The target was an acylphosphatase from a fungus of the family Phanerochaetaceae, a small enzyme of a class that hydrolyses acyl phosphates. Its binding site comprised a loop running into the start of a helix, the exposed face of that helix, a second loop and the region near the C-terminus.

Target sequence: MALKSIEFSVSGLVQGVGYRYFVKGVARAEGLVGWVKNDPAGHVIGMAQGDGTAVETLKRELSIGPQHAKVTKVEVKSETSIDRLQFSSFNITY

Starting binder, a helical miniprotein of 66 residues: MSEREREMQRIARELLPILRGQAPYARSPEGKRAMVEILTTIINAVEDLDDPSLLMGLIELKNEVQ

Co-folded model of the target and the binder:
Amino acid sequence: MALKSIEFSVSGLVQGVGYRYFVKGVARAEGLVGWVKNDPAGHVIGMAQGDGTAVETLKRELSIGPQHAKVTKVEVKSETSIDRLQFSSFNITY
Amino acid sequence: MSEREREMQRIARELLPILRGQAPYARSPEGKRAMVEILTTIINAVEDLDDPSLLMGLIELKNEVQ
Repeated sequence: MALKSIEFSVSGLVQGVGYRYFVKGVARAEGLVGWVKNDPAGHVIGMAQGDGTAVETLKRELSIGPQHAKVTKVEVKSETSIDRLQFSSFNITY
Repeated sequence: MSEREREMQRIARELLPILRGQAPYARSPEGKRAMVEILTTIINAVEDLDDPSLLMGLIELKNEVQ
């Protein structure tokens, strides 16, 4: 199975609502590695790597978010094939 | 979990009921904004601690205040 890497940015009411915790949970359940953080502009941004099917699952979940989030846009800034994973786990970063 | 992270969790768990008791008295826009800022700061500090009941309690209170 080919490995994929995506960078993403999520806009809306997405900070202070547990969005990063939600993303970490989905990513770890799907076997994805990478990171997610809040950016100063109010977006949630990150990178996720793993099986292409798992990456597609994460993309769908990013549009939903947790109960109190209001997602207005999910931007996949890049999506590439990779030969090997570049992280050991999925973590919230700062 | 590190000792510093456990300390953060303990502090936040102690603060949550206090903030719940104060929330009904934050009626002005300024008081509500201050409460939201406090809760947002705490939420951001504990989001990585893998304590979903604490995190959800803080988020639900923040939404009640707004």

The binder faced this site with its second and third helices and the loop joining them. All structures and outcomes here were computed, so they are plausible predictions that no measurement has confirmed. Every substitution was made in the binder, and each mutant was built on the running best and compared with it.

## Mutant 1: Ser53→Glu

Ser53, in the binder's third helix, had no steady contact with the target. Predicted binding was essentially unchanged by Ser53→Glu, and the starting design remained the running best. The glutamate found no partner either, which probably explains why its charge mattered so little.

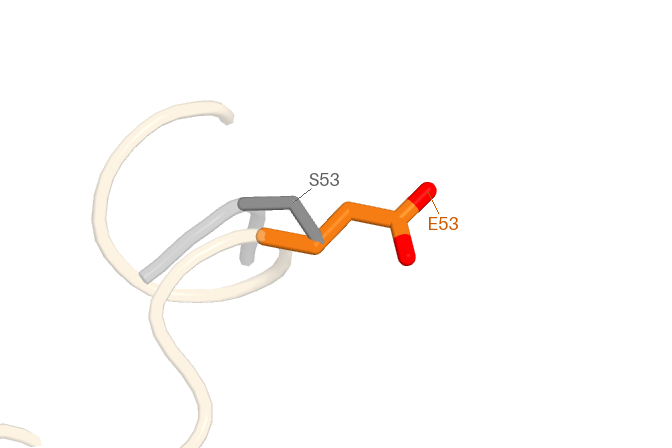
Ser53→Glu, with no target residue near enough to draw; close-ups show the old side chain in gray, the new in orange and target residues in blue. The close-ups each come from a single predicted structure, whose polar contacts are dashed; the text follows the consensus of the predictions, so the two can differ.

## Mutant 2: Ile59→Thr

Ile59, also in the third helix, rested against the target's Val17 and His68. Ile59→Thr was predicted to be harmless but brought no gain, and was not kept. Threonine touched only Val17. The target's His68 lost its hydrogen bond from binder Asn63 but gained contact with binder Glu60. Threonine, branched like isoleucine, apparently preserved enough of the packing.

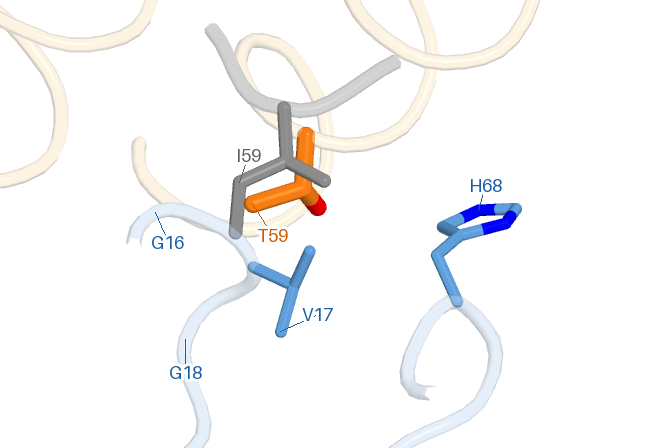
Ile59→Thr with the target's Gly16, Val17, Gly18 and His68.

## Mutant 3: Asn63→His

Near the end of the third helix, Asn63 lay against the target's His68 and hydrogen-bonded to it. Asn63→His improved predicted binding and gave a new running best. Histidine kept both interactions, while binder Glu60 now also touched and hydrogen-bonded to His68. The broader ring may have fitted its partner better and helped bring Glu60 into play.

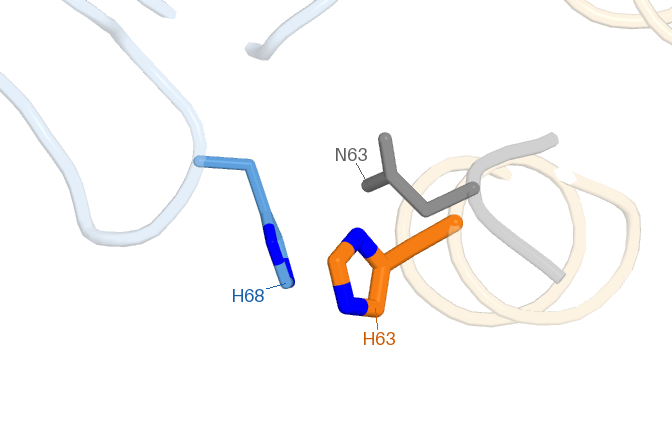
Asn63→His with the target's His68.

## Mutant 4: Glu47→Asn, Asp48→Ser, Pro52→Ala

Glu47, in the binder's connecting loop, lay against the target's Gly18 and Arg20, formed a salt bridge with Arg20, and hydrogen-bonded to the backbone of Tyr19, Arg20 and Tyr21. Its neighbour Asp48 paired with the target's Lys24 and touched Ile92 and Tyr94. Pro52, in the third helix, leaned on the target's Tyr21.

The mutant ranked far lower and could not be placed reliably on the target. Removing two acids opposite basic residues was a plausible cause, though no substitution could be singled out.

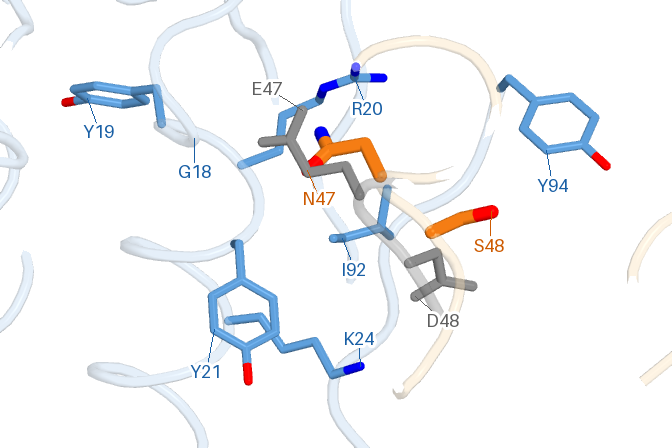
Glu47→Asn and Asp48→Ser with the target's Gly18 to Tyr21, Lys24, Ile92 and Tyr94.

## Mutant 5: Glu47→Asp, Asp50→Asn, His63→Tyr

Glu47 held the target's Arg20 and the nearby backbone, Asp50 in the same loop only grazed the target's Tyr21 and Lys24, and His63 bonded to the target's His68. Together the substitutions were predicted to be very harmful. No dependable arrangement of the complex emerged, so the effects of a shorter acid, a lost charge and a larger ring remained entangled.

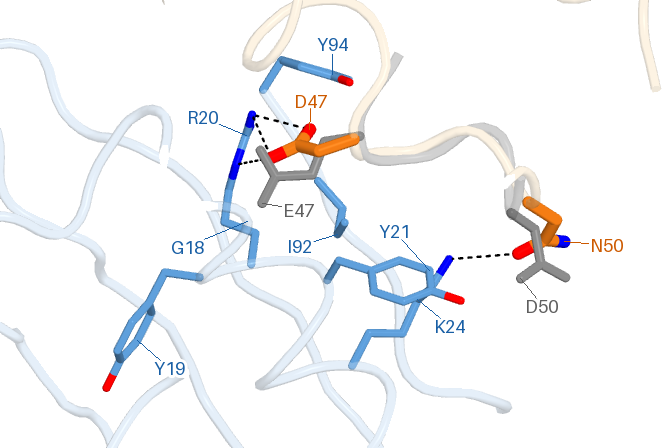
Glu47→Asp and Asp50→Asn with the target's Gly18 to Tyr21, Lys24, Ile92 and Tyr94.

## Mutant 6: Ile59→Ser

Ile59 still lay across the target's Val17 and His68. With serine there, predicted binding was reduced, and isoleucine stayed. Ser59 hydrogen-bonded to the Val17 backbone but gave up the packing, and binder Glu60 lost its hydrogen bond to His68. Since threonine had been tolerated, the likely problem was too little nonpolar bulk rather than the hydroxyl itself.

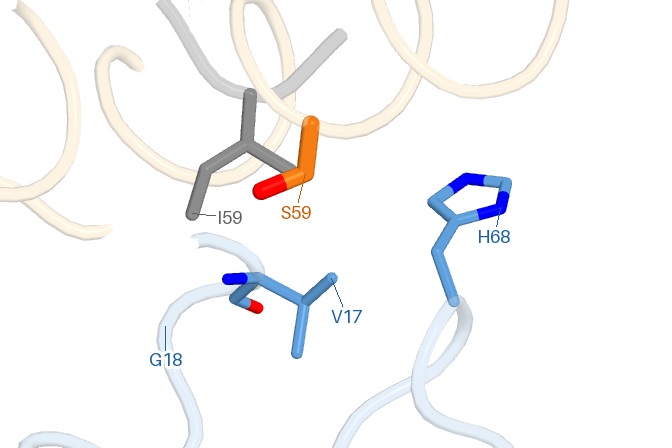
Ile59→Ser with the target's Val17, Gly18 and His68.

## Mutant 7: Asn44→Thr, Asp48→Leu, Ile59→Pro

Asn44, in the second helix, hydrogen-bonded to the target's Arg20. Asp48 met the target's Lys24, Ile92 and Tyr94, and Ile59 covered its Val17 and His68. This combination ranked much worse, and its position on the target was uncertain. Proline could have distorted the third helix and leucine could not pair with lysine, but the individual costs were unknown.

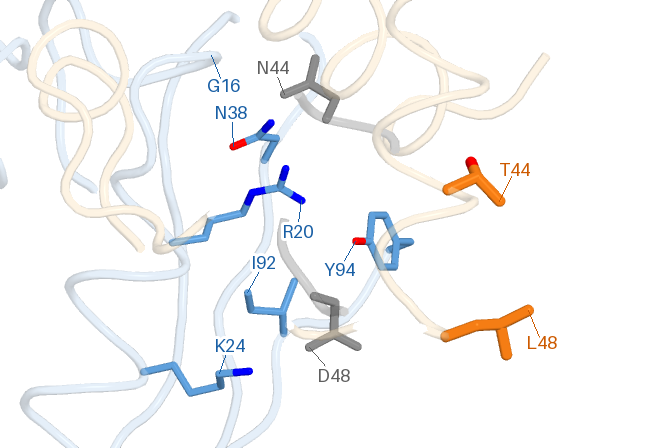
Asn44→Thr and Asp48→Leu, overlaid on the earlier design's pose, with the target's Gly16, Arg20, Lys24, Asn38, Ile92 and Tyr94.

## Mutant 8: Glu47→Gln

Glu47 engaged both the side chain of the target's Arg20 and the backbone from Tyr19 to Tyr21. Predicted binding was sharply reduced by Glu47→Gln alone. Glutamine occupied the same spot and still bonded to the backbone of Arg20 and Tyr21, but lost the salt bridge and the Tyr19 bond.

Backbone NH groups at the start of a helix lack their usual partners and make a natural site for an anion. A neutral amide, despite its similar shape, was probably a poor replacement for the carboxylate.

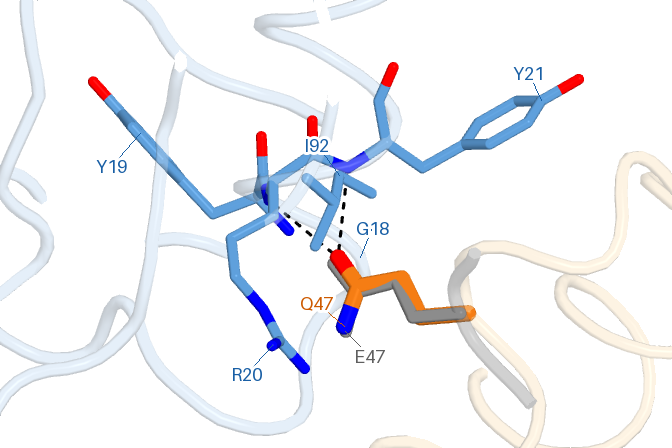
Glu47→Gln with the target's Gly18 to Tyr21 and Ile92.

## Mutant 9: Glu60→Tyr

Glu60, in the third helix, touched and hydrogen-bonded to the target's His68. Glu60→Tyr ranked far below the running best. With no trustworthy pose, the contacts offered no explanation, although a rigid aromatic ring may have fitted badly where a flexible acid had served.

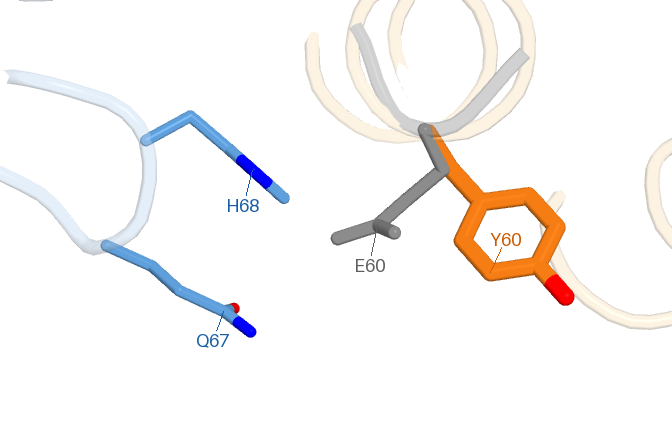
Glu60→Tyr with the target's Gln67 and His68.

## Mutant 10: Gly21→Arg, Asn44→Asp, Pro52→His

The binder's Gly21, in its first helix, made no lasting target contact. Asn44 hydrogen-bonded to the target's Arg20, and Pro52 rested on the target's Tyr21. The set was predicted to be helpful, and all three substitutions entered the running best.

Binder Arg21 stayed clear of the target, Asp44 formed a salt bridge with Arg20, and His52 both packed against Tyr21 and hydrogen-bonded to it. Binder Asp50 also gained a salt bridge to the target's Arg28, and binder Met56 reached Tyr21. Better charge matching and fuller coverage of the tyrosine could each have contributed.

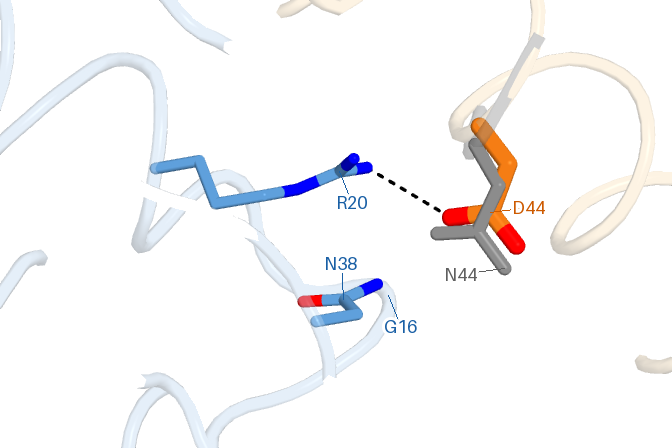
Asn44→Asp with the target's Gly16, Arg20 and Asn38.

## Mutant 11: Met8→Arg

Met8 sat in the first helix, with no steady target contact. Met8→Arg ranked higher and was carried forward. The arginine made no such contact either, so the interface did not account for the gain; an effect on the binder's own helix was one possibility.

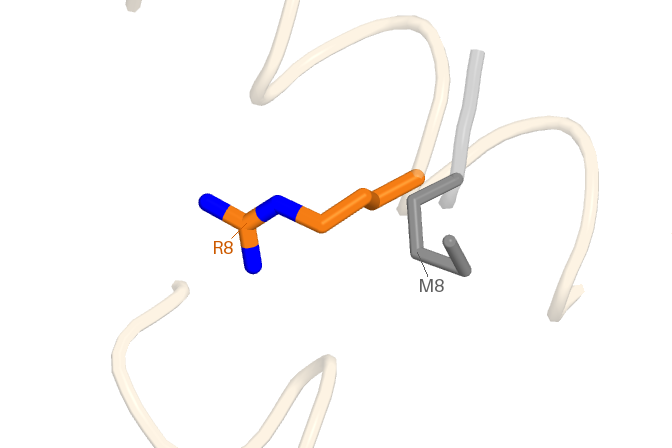
Met8→Arg, with no target residue near enough to draw.

## Mutant 12: Ala45→Leu, Glu47→Lys, Ile59→Leu

Ala45, in the second helix, had no regular partner on the target. Glu47 capped the target's helix beside Arg20, and Ile59 touched the target's Val17 and His68. Predicted binding was greatly reduced, and no convincing complex was modelled. A positive charge facing arginine and backbone NH groups was the likeliest cause, though the leucines were not tested separately.

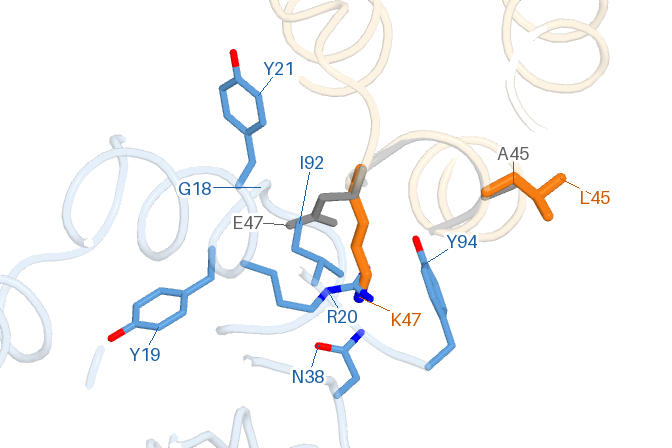
Glu47→Lys and Ala45→Leu, overlaid on the earlier design's pose, with the target's Gly18 to Tyr21, Asn38, Ile92 and Tyr94.

## Mutant 13: Glu47→Gln

In the updated running best, Glu47 retained its backbone bonds and salt bridge, lay against the target's Gly18, Arg20 and Tyr21, and shared Arg20 with binder Asp44. Glu47→Gln again ranked far worse. As before, the packing survived while the salt bridge and the bond to the target's Tyr19 disappeared. A second acid nearby apparently could not replace the charge at this exact spot.

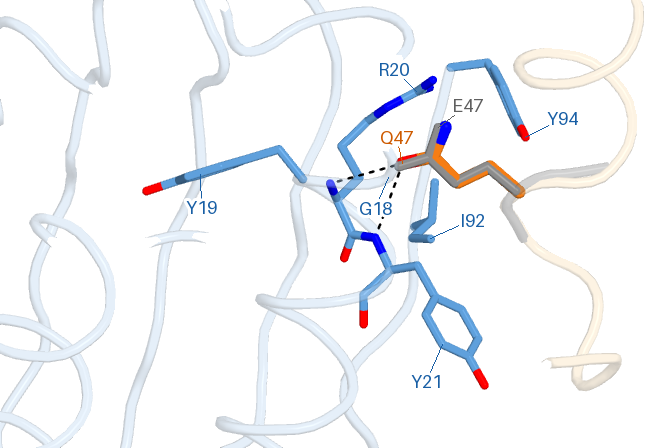
Glu47→Gln with the target's Gly18 to Tyr21, Ile92 and Tyr94.

## Mutant 14: Asp50→Ile

Asp50 by now formed salt bridges with the target's Lys24 and Arg28. Asp50→Ile was predicted to be strongly harmful. Isoleucine made no steady contact, and neighbouring interactions shifted. Binder Asp44 and Asp48 lost their hydrogen bonds to the target's Tyr94; Asp44 gained bonds to Gly16 and Arg20, while Asp48 traded a backbone bond with Lys24 for a salt bridge. These gains seemingly could not compensate for removing an acid from the basic face of the target's helix.

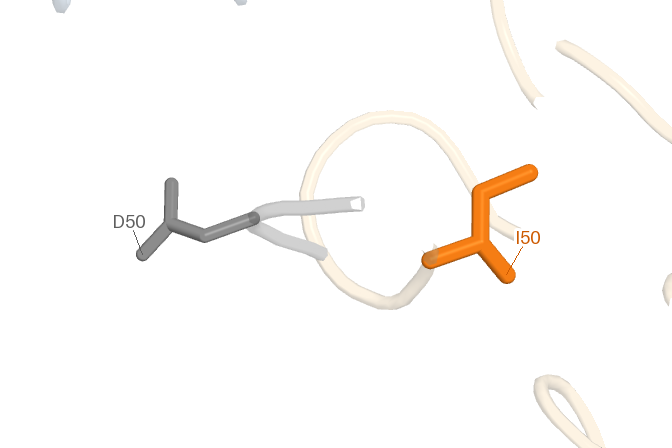
Asp50→Ile, with the old binder overlaid on the new pose and no target residue near enough to draw.

## Mutant 15: Glu47→Asp

Glu47 reached past the target's Gly18 to the backbone of Tyr19, Arg20 and Tyr21 while pairing with the Arg20 side chain. Shortening it to aspartate put the mutant far lower in rank. Asp47 kept the salt bridge but lost the packing and backbone bonds. The backbone of binder Asp44 and Asp48 also let go of the target's Tyr94 and Lys24, respectively. Glutamine had supplied reach without charge and aspartate charge without reach, suggesting that the site needed both.

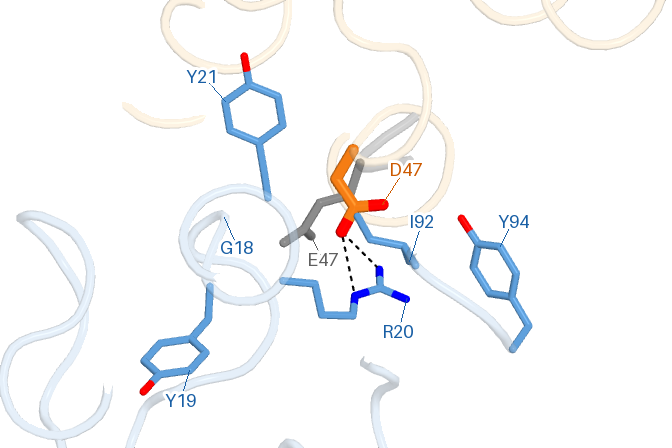
Glu47→Asp with the target's Gly18 to Tyr21, Ile92 and Tyr94.

## Mutant 16: His52→Lys

His52 lay on the target's Tyr21 and hydrogen-bonded to it. His52→Lys left predicted binding about the same, and histidine was retained. Lysine still packed against the ring, presumably through its methylene chain, but the hydrogen bond and the contact from binder Met56 were gone. Neither therefore seemed essential.

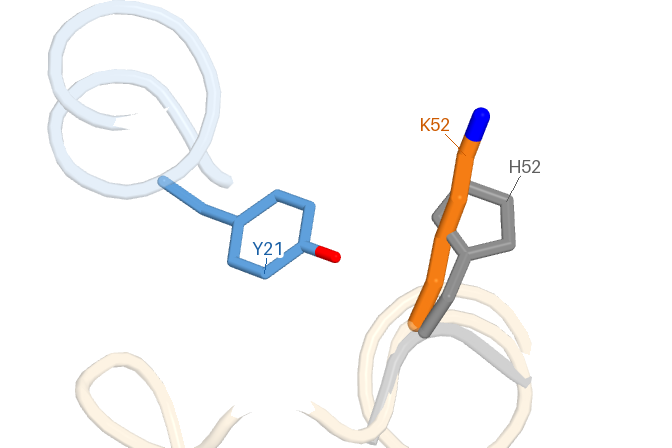
His52→Lys with the target's Tyr21.

## Mutant 17: Ala45→Tyr, Glu47→Asp, Met56→Trp

Ala45 made no steady contact, Glu47 occupied the start of the target's helix, and Met56 in the third helix touched the target's Tyr21. The mutant ranked much worse. Tyr45 found no partner, and Trp56 met the target's Pro66 instead of Tyr21. Asp47 paired with the target's Arg20 and bonded to Tyr94 but missed the helix backbone. Binder Asp50 lost Arg28, and His52 lost its bond to Tyr21. Glu47→Asp alone had caused a large drop, so little could be inferred about the aromatic substitutions.

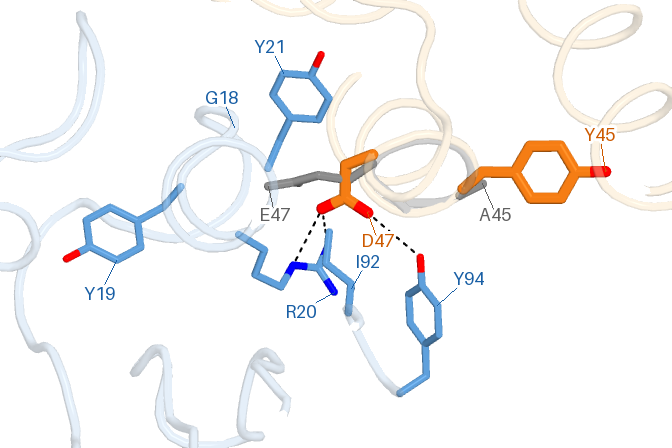
Glu47→Asp and Ala45→Tyr with the target's Gly18 to Tyr21, Ile92 and Tyr94.

## Mutant 18: Glu47→Met, Leu49→Lys, Glu60→Gln

Glu47 made its salt bridge and backbone bonds around the target's Arg20, Leu49 in the loop brushed the target's Tyr21 and Lys24, and Glu60 lay against and bonded to its His68. Predicted binding was heavily reduced.

Met47 preserved the packing but none of the polar interactions, Lys49 only skimmed Tyr21, and Gln60 kept just the hydrogen bond. Binder Ile43 lost the target's Gly16, and Asp48 lost hydrogen bonds to Lys24 and Tyr94. The missing carboxylate at position 47 was the probable cause, although the other substitutions may have contributed.

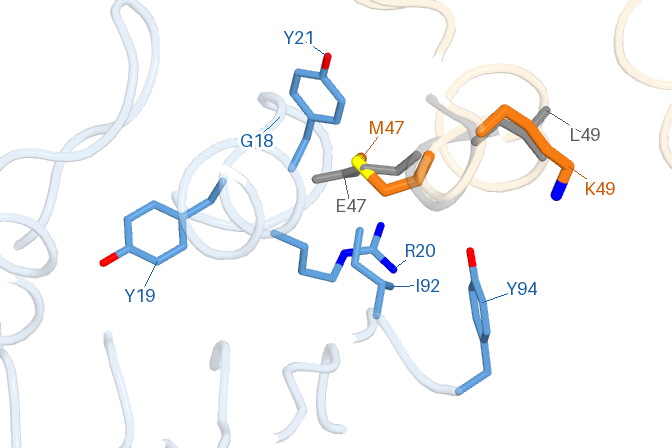
Glu47→Met and Leu49→Lys with the target's Gly18 to Tyr21, Ile92 and Tyr94.

## What the predictions favored

The overall best was mutant 11, carrying Met8→Arg, Gly21→Arg, Asn44→Asp, Pro52→His and Asn63→His. It ranked far higher than the starting design, and its interface was predicted with confidence.

Final sequence: MSERERERQRIARELLPILRRQAPYARSPEGKRAMVEILTTIIDAVEDLDDHSLLMGLIELKHEVQ

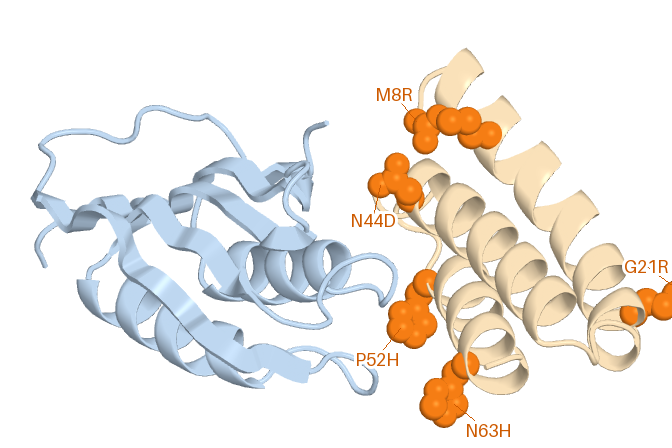
The whole final complex, with the target in pale blue, the binder in pale orange and the side chains that differ from the start as orange spheres.

Above all, the predictions favored glutamate at binder position 47, with the charge and length to meet both the target's Arg20 and the backbone at the start of its helix. Around it they favored further acids: Asp50 facing the target's Lys24 and Arg28 and, on less direct evidence, Asp44 beside Arg20 and Asp48 against Ile92 and Tyr94.

Along the binder's third helix, they favored covering the target's Tyr21, with histidine or lysine at position 52 and Leu55 alongside. Position 59 suited a branched side chain, isoleucine or threonine, against the target's Val17, while Glu60 and His63 suited its His68. Binder Ile43 and Lys62 met the target's Gly16 but were never varied, and the benefit of binder Arg8 remained unexplained.

The changes to avoid, by these predictions, were shortening or neutralizing Glu47, replacing Asp50 with a hydrophobic residue such as isoleucine, shrinking position 59 to serine, and placing tyrosine at position 60.